# Fitting a minibinder to a sigma factor surface

How can a small protein cover exposed hydrophobic side chains while also satisfying the charged groups among them? Burying nonpolar surface is generally favorable, but stripping water from a charge is costly unless a partner replaces it. That is the problem posed by this largely helical site on an RNA polymerase sigma factor from Actinomycetes.

Target sequence: MIEDLYREHWALVCGFLLRRTRDPHLAEDLAQETFVKATRALLGWRGENPAAWLLTIARNVLIDHVRRARRELPLPEPDELGAPAFHVDSLEVRDALGRLPERHRRLLALVYFEGFSLVEVAAMTGRKHNSIKTALWRARNAFAEIYGVPHD

Starting 65-residue minibinder: MSDLDFDDDFYETIEQLPDPEVRREVLNLARIYEQALADGVDPDVAREARDDGVYYVNWEARRRR

Modelled complex:
């Protein structure tokens, strides 16, 4: 049964994912994940509308993939001494930073490009240490919204 | 399907496809589409899914050449 569903619906699932990812190799990888999940869910399926059922699973696989990509930001988590050394050579990173409101961009630059510790940033801005942690969390999330989300 | 729907042109185009493997895969997508209509799926949703699959089949065939 699952082998027939795979053979008969592979192109349908790949097509769905390809249109939405615009990356054929990613689409095929997510399609394979879709059929792995379908196999695990087979006993709970009522046996109706296999195309609709598989595309529902594929959609959820895609959503989970997008969420995972967001969490894998190029900006490492800072500690109290600041951010680890890294290179910001990616045009995508620079472009995303340029789209941020000034308050977010400046904070990220102090921590990631100029290398100030969180204590130093707090002193420079006249803010409490926990306020800087919250502000940094917001700045990183704003960056993630721009960077980790596929554009139309 | 014959009344002013471009789907009639779609099936005519299928028969003209030279690669028998591509033709077979596209016919299977058409079968899935027709079953979805019979099951009450929104025609626009069913058509999009079919057309997405056809695009993939053609891309996959070009990759093999």

All structures here are computed, so every effect on binding is a prediction rather than a measurement.

In the starting model, the binder's helix 3 makes most of the contacts, with support from helix 2. Each mutant is built on and compared with the baseline, the best design so far. Mutations always refer to binder residues.

## Asp39Ser + Asp52His

Asp39 in helix 2 rests against target Asn49. Asp52 in helix 3 lies against target Gly15 and forms salt bridges with Arg19 and Arg20. What happens when both acids are replaced?

Prediction: The pair is expected to hurt binding greatly, and no reliable bound arrangement emerges. Histidine is mostly uncharged and probably a poor partner for two arginines, although its effect cannot be separated from the serine's.

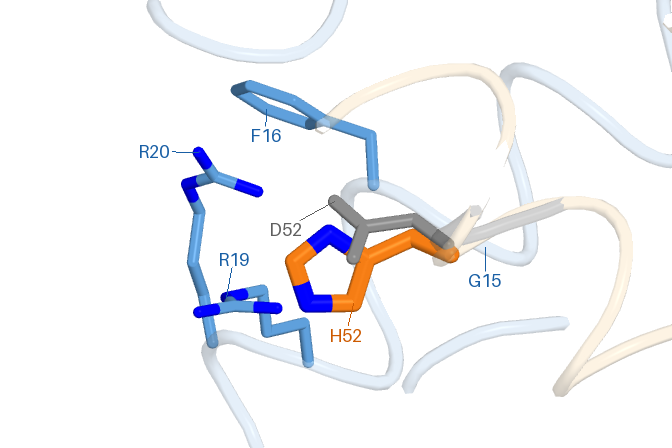
Asp52His overlaid on the baseline pose near target Gly15, Arg19 and Arg20, with the old side chain gray, the new one orange and target residues blue. The close-ups each come from a single predicted structure, whose polar contacts are dashed; some don't hold up in repeat predictions, and the text doesn't count them.

## Asn58Phe

Asn58 in helix 3 has no consistent contact with the target. What does an aromatic ring do here?

Prediction: It is expected to help. The binder shifts, and Phe58 settles against target Phe116, Glu120, Ala123 and Met124. In helix 1, Asp9 now reaches target Lys128, and Thr13 meets target Ala122 and Ala123. The ring likely covers a mostly nonpolar patch that the small amide leaves open. This mutant becomes the baseline.

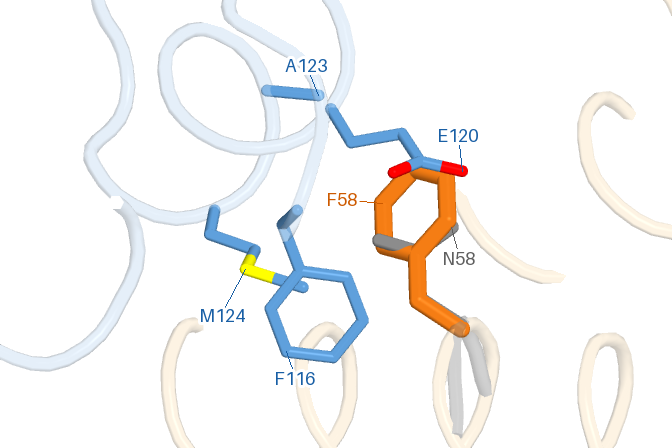
Asn58Phe, with the old binder overlaid on the new pose, near target Phe116, Glu120, Ala123 and Met124.

## Ile14Val

Ile14 in helix 1 makes no lasting target contact. Does removing one carbon matter?

Prediction: The mutation is expected to hurt. Valine makes no lasting contact either, so the interface offers no explanation. Looser packing within the binder is one possibility.

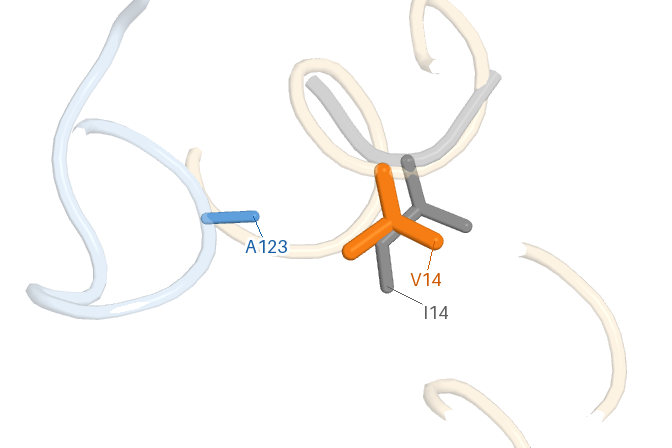
Ile14Val near target Ala123.

## Tyr55Asp + Tyr56Leu

In helix 3, Tyr55 touches target Leu18, Leu110, Phe116 and Met124 and hydrogen-bonds to Glu114. Tyr56 covers target Ala11 and Cys14 and hydrogen-bonds to Trp10 and Glu28. How do an acid and an aliphatic side chain compare?

Prediction: Together they are expected to hurt severely, leaving the binder without a dependable placement. Losing two rings and their hydrogen-bonding hydroxyls is the likely cause.

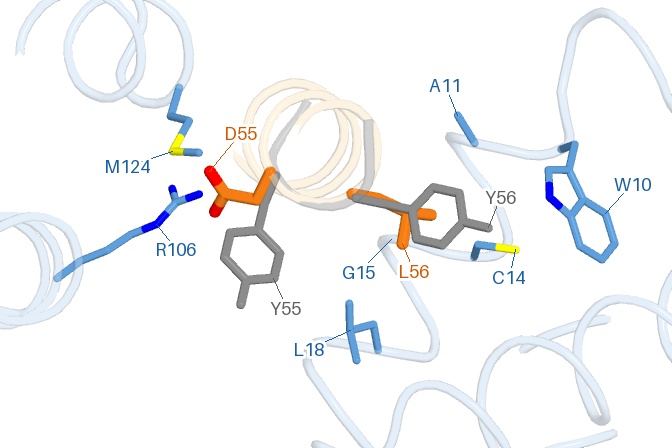
Tyr55Asp + Tyr56Leu overlaid on the baseline pose near target Trp10, Cys14, Leu18 and Met124.

## Trp59Ser

Trp59 in helix 3 leans on target Pro24. What follows from shrinking it to serine?

Prediction: Binding is expected to stay about the same. Ser59 only grazes target Phe116, and Tyr56 loses its packing against target Glu28, while binder Arg65 gains a salt bridge to target Glu120. Either the large ring contributes little or the new bridge offsets its loss. The baseline keeps Trp59.

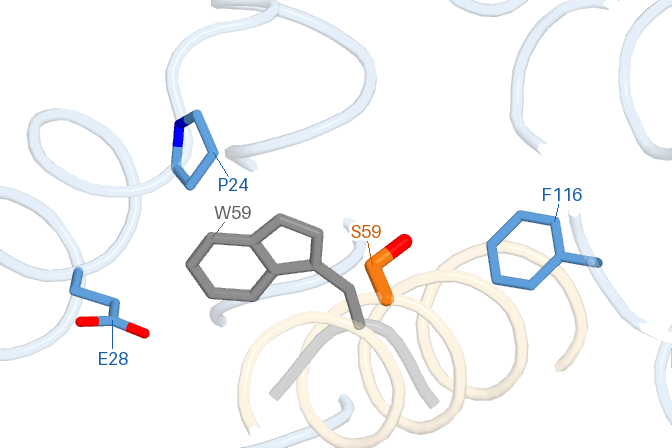
Trp59Ser near target Pro24, Glu28 and Phe116.

## Thr13Glu + Tyr55Asp

Thr13 in helix 1 touches target Ala122 and Ala123 and hydrogen-bonds to the target backbone at Arg127 and His129. Tyr55 sits among hydrophobic target residues and bonds to Glu114. How do two carboxylates fare?

Prediction: They are expected to hurt greatly. The binder adopts a different pose, in which neither new residue holds a contact. Both sites plausibly disfavor charge, and Asp55 could also be repelled by target Glu114.

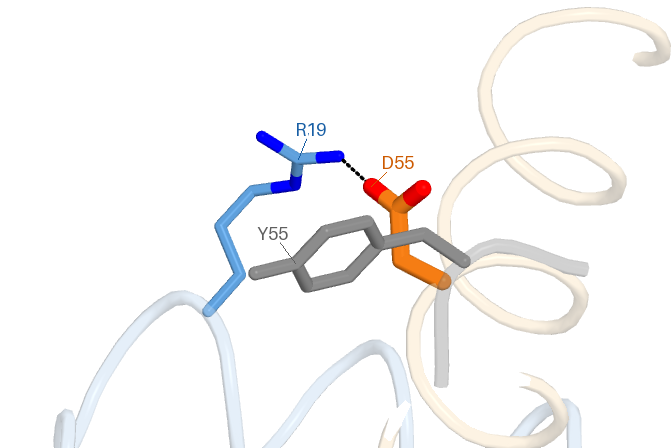
Tyr55Asp, with the old binder overlaid on the new pose, near target Arg19.

## Leu29Glu + Asp39Glu

In helix 2, Leu29 meets target Leu12, and Asp39 now just brushes target Asn49. What does glutamate do at both positions?

Prediction: This combination is expected to hurt badly, and the model finds no convincing pose. Placing a charge in a leucine-to-leucine contact seems more disruptive than lengthening a peripheral acid, but neither mutation is tested alone.

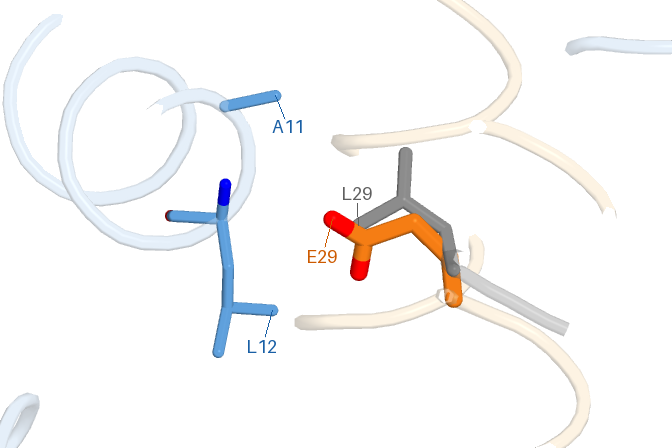
Leu29Glu overlaid on the baseline pose near target Ala11 and Leu12.

## Tyr56Ala + Trp59Arg

Tyr56 engages target Trp10, Ala11, Cys14 and Glu28, while Trp59, one turn along helix 3, touches target Pro24. What if a methyl group and a positive side chain take their places?

Prediction: The exchange is expected to hurt greatly, with no well-defined complex. Since position 59 tolerates serine, the missing Tyr56 ring is the stronger suspect, though arginine may add its own cost.

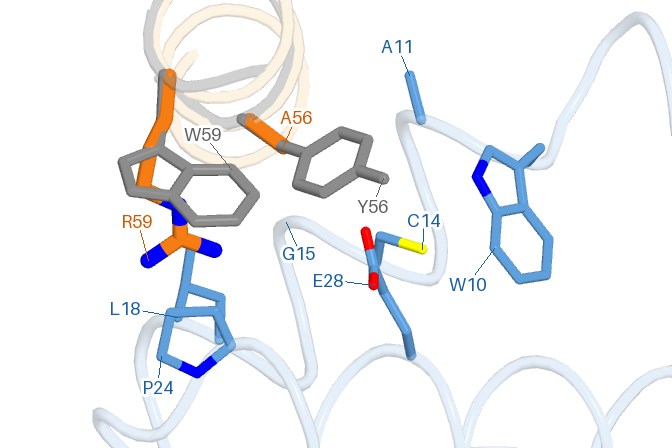
Tyr56Ala + Trp59Arg overlaid on the baseline pose near target Trp10, Cys14, Pro24 and Glu28.

## Asp9Trp + Glu48Tyr

Asp9 in helix 1 touches target Lys128, and Glu48 in helix 3 forms salt bridges with target Arg19 and Arg20. How does trading these acids for aromatics affect binding?

Prediction: The trade is expected to hurt. Trp9 spreads over target Gly126, Arg127 and Lys128, but Tyr48 finds no regular partner. Thr13 loses its bond to the backbone of target His129, and binder Leu17 leaves target Ala123. The bulky tryptophan may displace nearby contacts, and the lost negative charges may also matter.

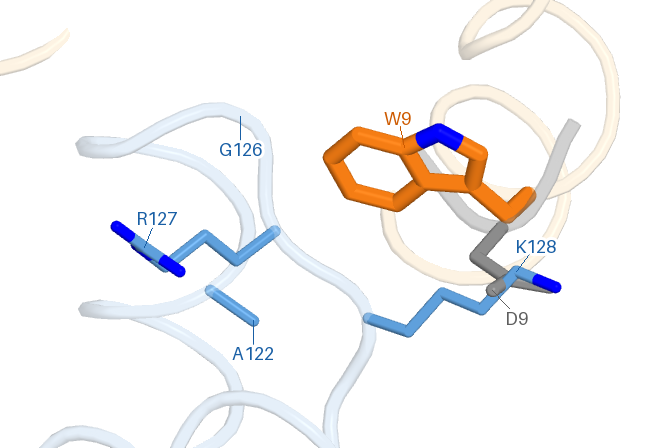
Asp9Trp near target Ala122, Gly126, Arg127 and Lys128.

## Ser2Pro

Ser2 lies in the N-terminal loop and has no stable target contact. What does the more rigid proline do?

Prediction: Little change in binding is expected. Pro2 also stays off the target, probably explaining the tolerance, although Tyr55 loses its contact with target Met124. The mutation is not kept.

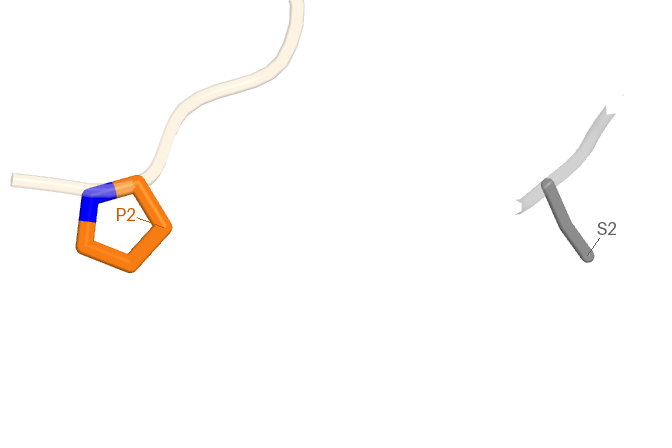
Ser2Pro, with the old binder overlaid on the new pose and no target residue close enough to draw.

## Thr13Ala + Ile32Gln

Thr13 touches target Ala122 and Ala123 and bonds to the nearby target backbone. Ile32 in helix 2 rests on target His9. What if the first loses its hydroxyl and the second becomes polar?

Prediction: These mutations are expected to hurt severely, and the binder cannot be placed with confidence. Lost hydrogen bonds, weaker nonpolar packing or both could be responsible.

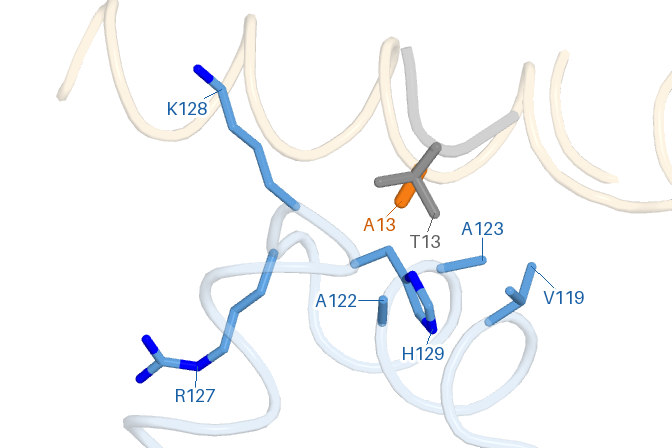
Thr13Ala near target Ala122, Ala123, Arg127 and His129.

## Glu48Asp + Tyr56Trp

Glu48 pairs with target Arg19 and Arg20, and Tyr56 hydrogen-bonds to target Trp10 and Glu28. What comes of a shorter acid and a larger ring?

Prediction: The expected effect on binding is roughly neutral, so the baseline stands. Asp48 no longer reaches the arginines. Trp56 lacks the tyrosine's hydrogen bonds but lies against target Ala11, Cys14, Leu18 and Glu28. This suggests that aromatic coverage matters more than the hydroxyl and that the Glu48 bridges are dispensable, unless one mutation masks the other.

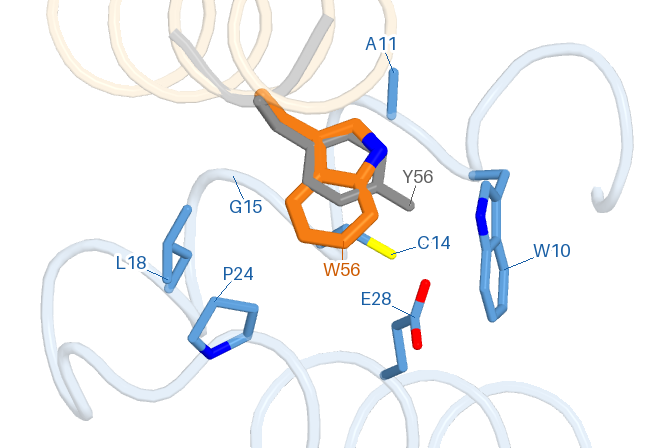
Tyr56Trp near target Trp10, Ala11, Cys14, Leu18 and Glu28.

## Asp39Asn

Asp39 in helix 2 makes only glancing contact with target Asn49. How does the matching amide compare?

Prediction: Binding is expected to be essentially unchanged, and Asp39 stays. Asn39 both touches and hydrogen-bonds to target Asn49, but a bond at the rim of an interface may simply replace one with water.

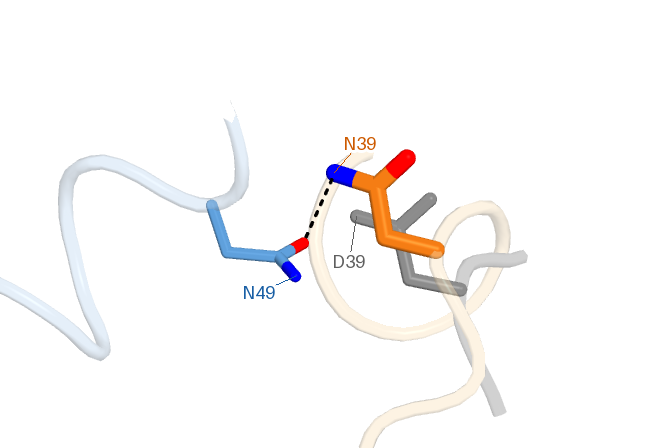
Asp39Asn near target Asn49.

## Asp52Leu + Tyr55Trp

Asp52 bridges target Arg19 and Arg20, while Tyr55 lies between target Leu18, Leu110, Phe116 and Met124. What does more hydrophobic bulk do on this stretch of helix 3?

Prediction: It is expected to hurt greatly, and no trustworthy pose results. Leucine cannot form salt bridges, and tryptophan may fit poorly where tyrosine bonds to target Glu114. Either could account for the result.

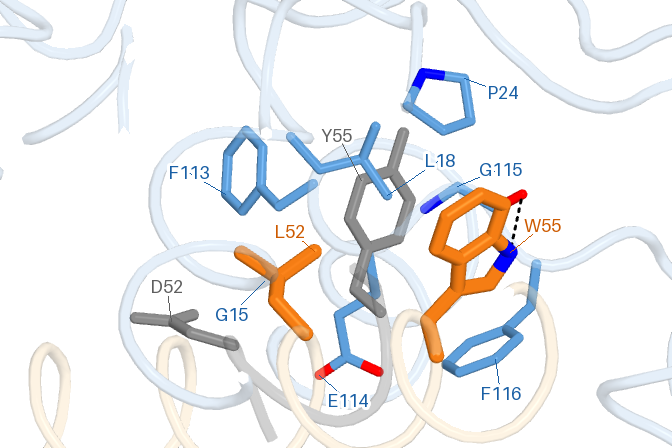
Asp52Leu + Tyr55Trp near target Gly15, Leu18, Glu114 and Phe116.

## Asp7His + Leu29Phe

Asp7 sits in a loop with no persistent target contact, and Leu29 in helix 2 touches target Leu12. What happens when each gains a ring?

Prediction: The mutations are expected to hurt badly, leaving the binding mode uncertain. Phenylalanine may be the wrong size or shape for the leucine contact, although an effect of His7 cannot be excluded.

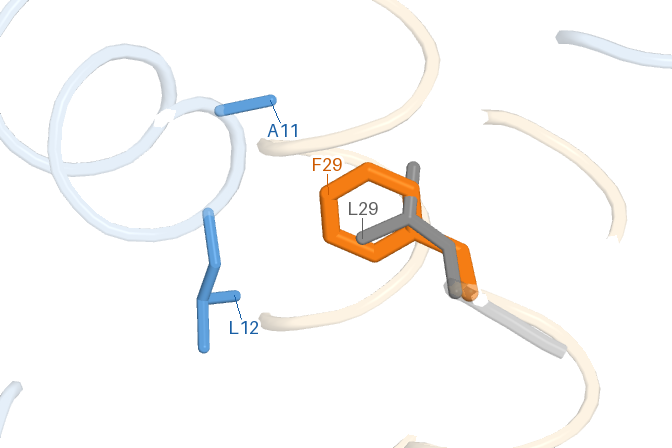
Leu29Phe near target Ala11 and Leu12.

## Tyr56Leu

Tyr56 covers target Ala11 and Cys14 and bonds to Trp10 and Glu28. What does leucine do when it is the only mutation?

Prediction: Even alone, it is expected to hurt greatly. Leu56 holds no consistent contact, and Asp52 loses its salt bridge to target Arg20. Given the tolerated tryptophan mutant, this site appears to need a broad, flat ring rather than hydrophobicity alone.

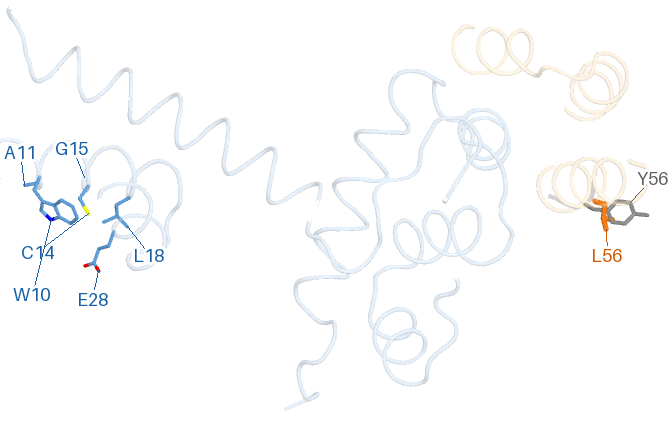
Tyr56Leu near target Trp10, Ala11, Cys14 and Glu28.

## Val54Leu

Val54 in helix 3 sits against target Met124. What does one extra carbon do?

Prediction: This small mutation is expected to hurt severely. Leu54 still touches target Met124, so the contacts do not explain the result. The longer side chain may crowd the interface or the binder's own helices.

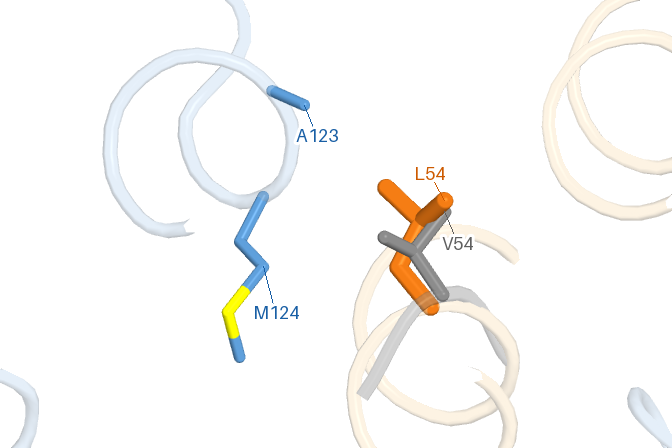
Val54Leu near target Ala123 and Met124.

## Asp51Glu + Trp59Ser

In helix 3, Asp51 only skims target Arg106 and Met124, and Trp59 touches target Pro24. What results from lengthening the acid and removing the ring?

Prediction: The pair is expected to help, and it becomes the baseline. Glu51 forms a salt bridge with target Arg106 and touches Thr125, while Ser59 brushes target Phe116. Binder Gln16 gains contact with target Val119, as does Tyr56 with target Leu18, although helix 1 loses its hydrogen bonds to target Arg127 and His129. Because Trp59Ser alone changes little, the longer reach of glutamate probably supplies the gain.

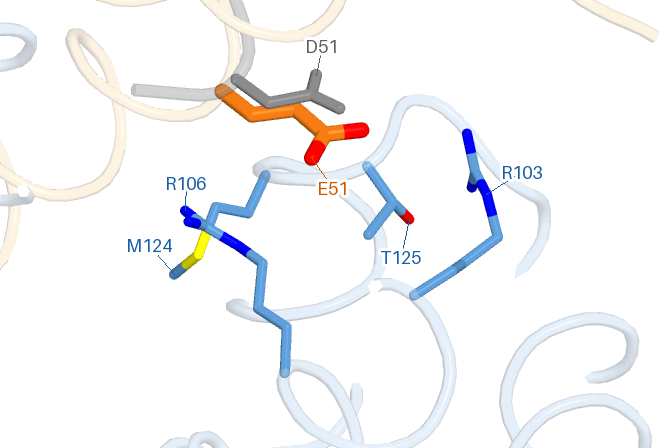
Asp51Glu near target Arg103, Arg106, Met124 and Thr125.

## What this target wants from a binder

The best design carries Asp51Glu + Asn58Phe + Trp59Ser and is predicted to bind far better than the starting design.

Final sequence: MSDLDFDDDFYETIEQLPDPEVRREVLNLARIYEQALADGVDPDVAREAREDGVYYVFSEARRRR

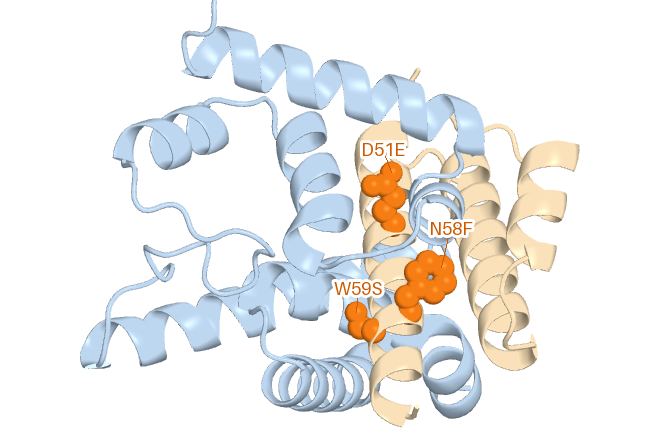
The final complex, with the target pale blue, the binder pale orange and side chains that differ from the start as orange spheres.

The predictions favor a helix 3 that combines aromatic rings with well-placed acids. Phe58 covers the target patch around Phe116 and Met124, and position 56 calls for a broad ring over target Ala11 and Cys14. Glu51 has the length to reach target Arg106. They also favor keeping Tyr55 beside target Leu18 and Glu114, Asp52 at target Arg19 and Arg20, and the supporting Thr13, Leu29 and Ile32, although the evidence for these comes only from double mutants.

Binder positions 2, 39 and 59 appear more forgiving. The models argue against leucine at 56, against burying acids in nonpolar contacts, and against assuming that a conservative swap is safe: they prefer isoleucine to valine at 14, and strongly prefer valine to leucine at 54.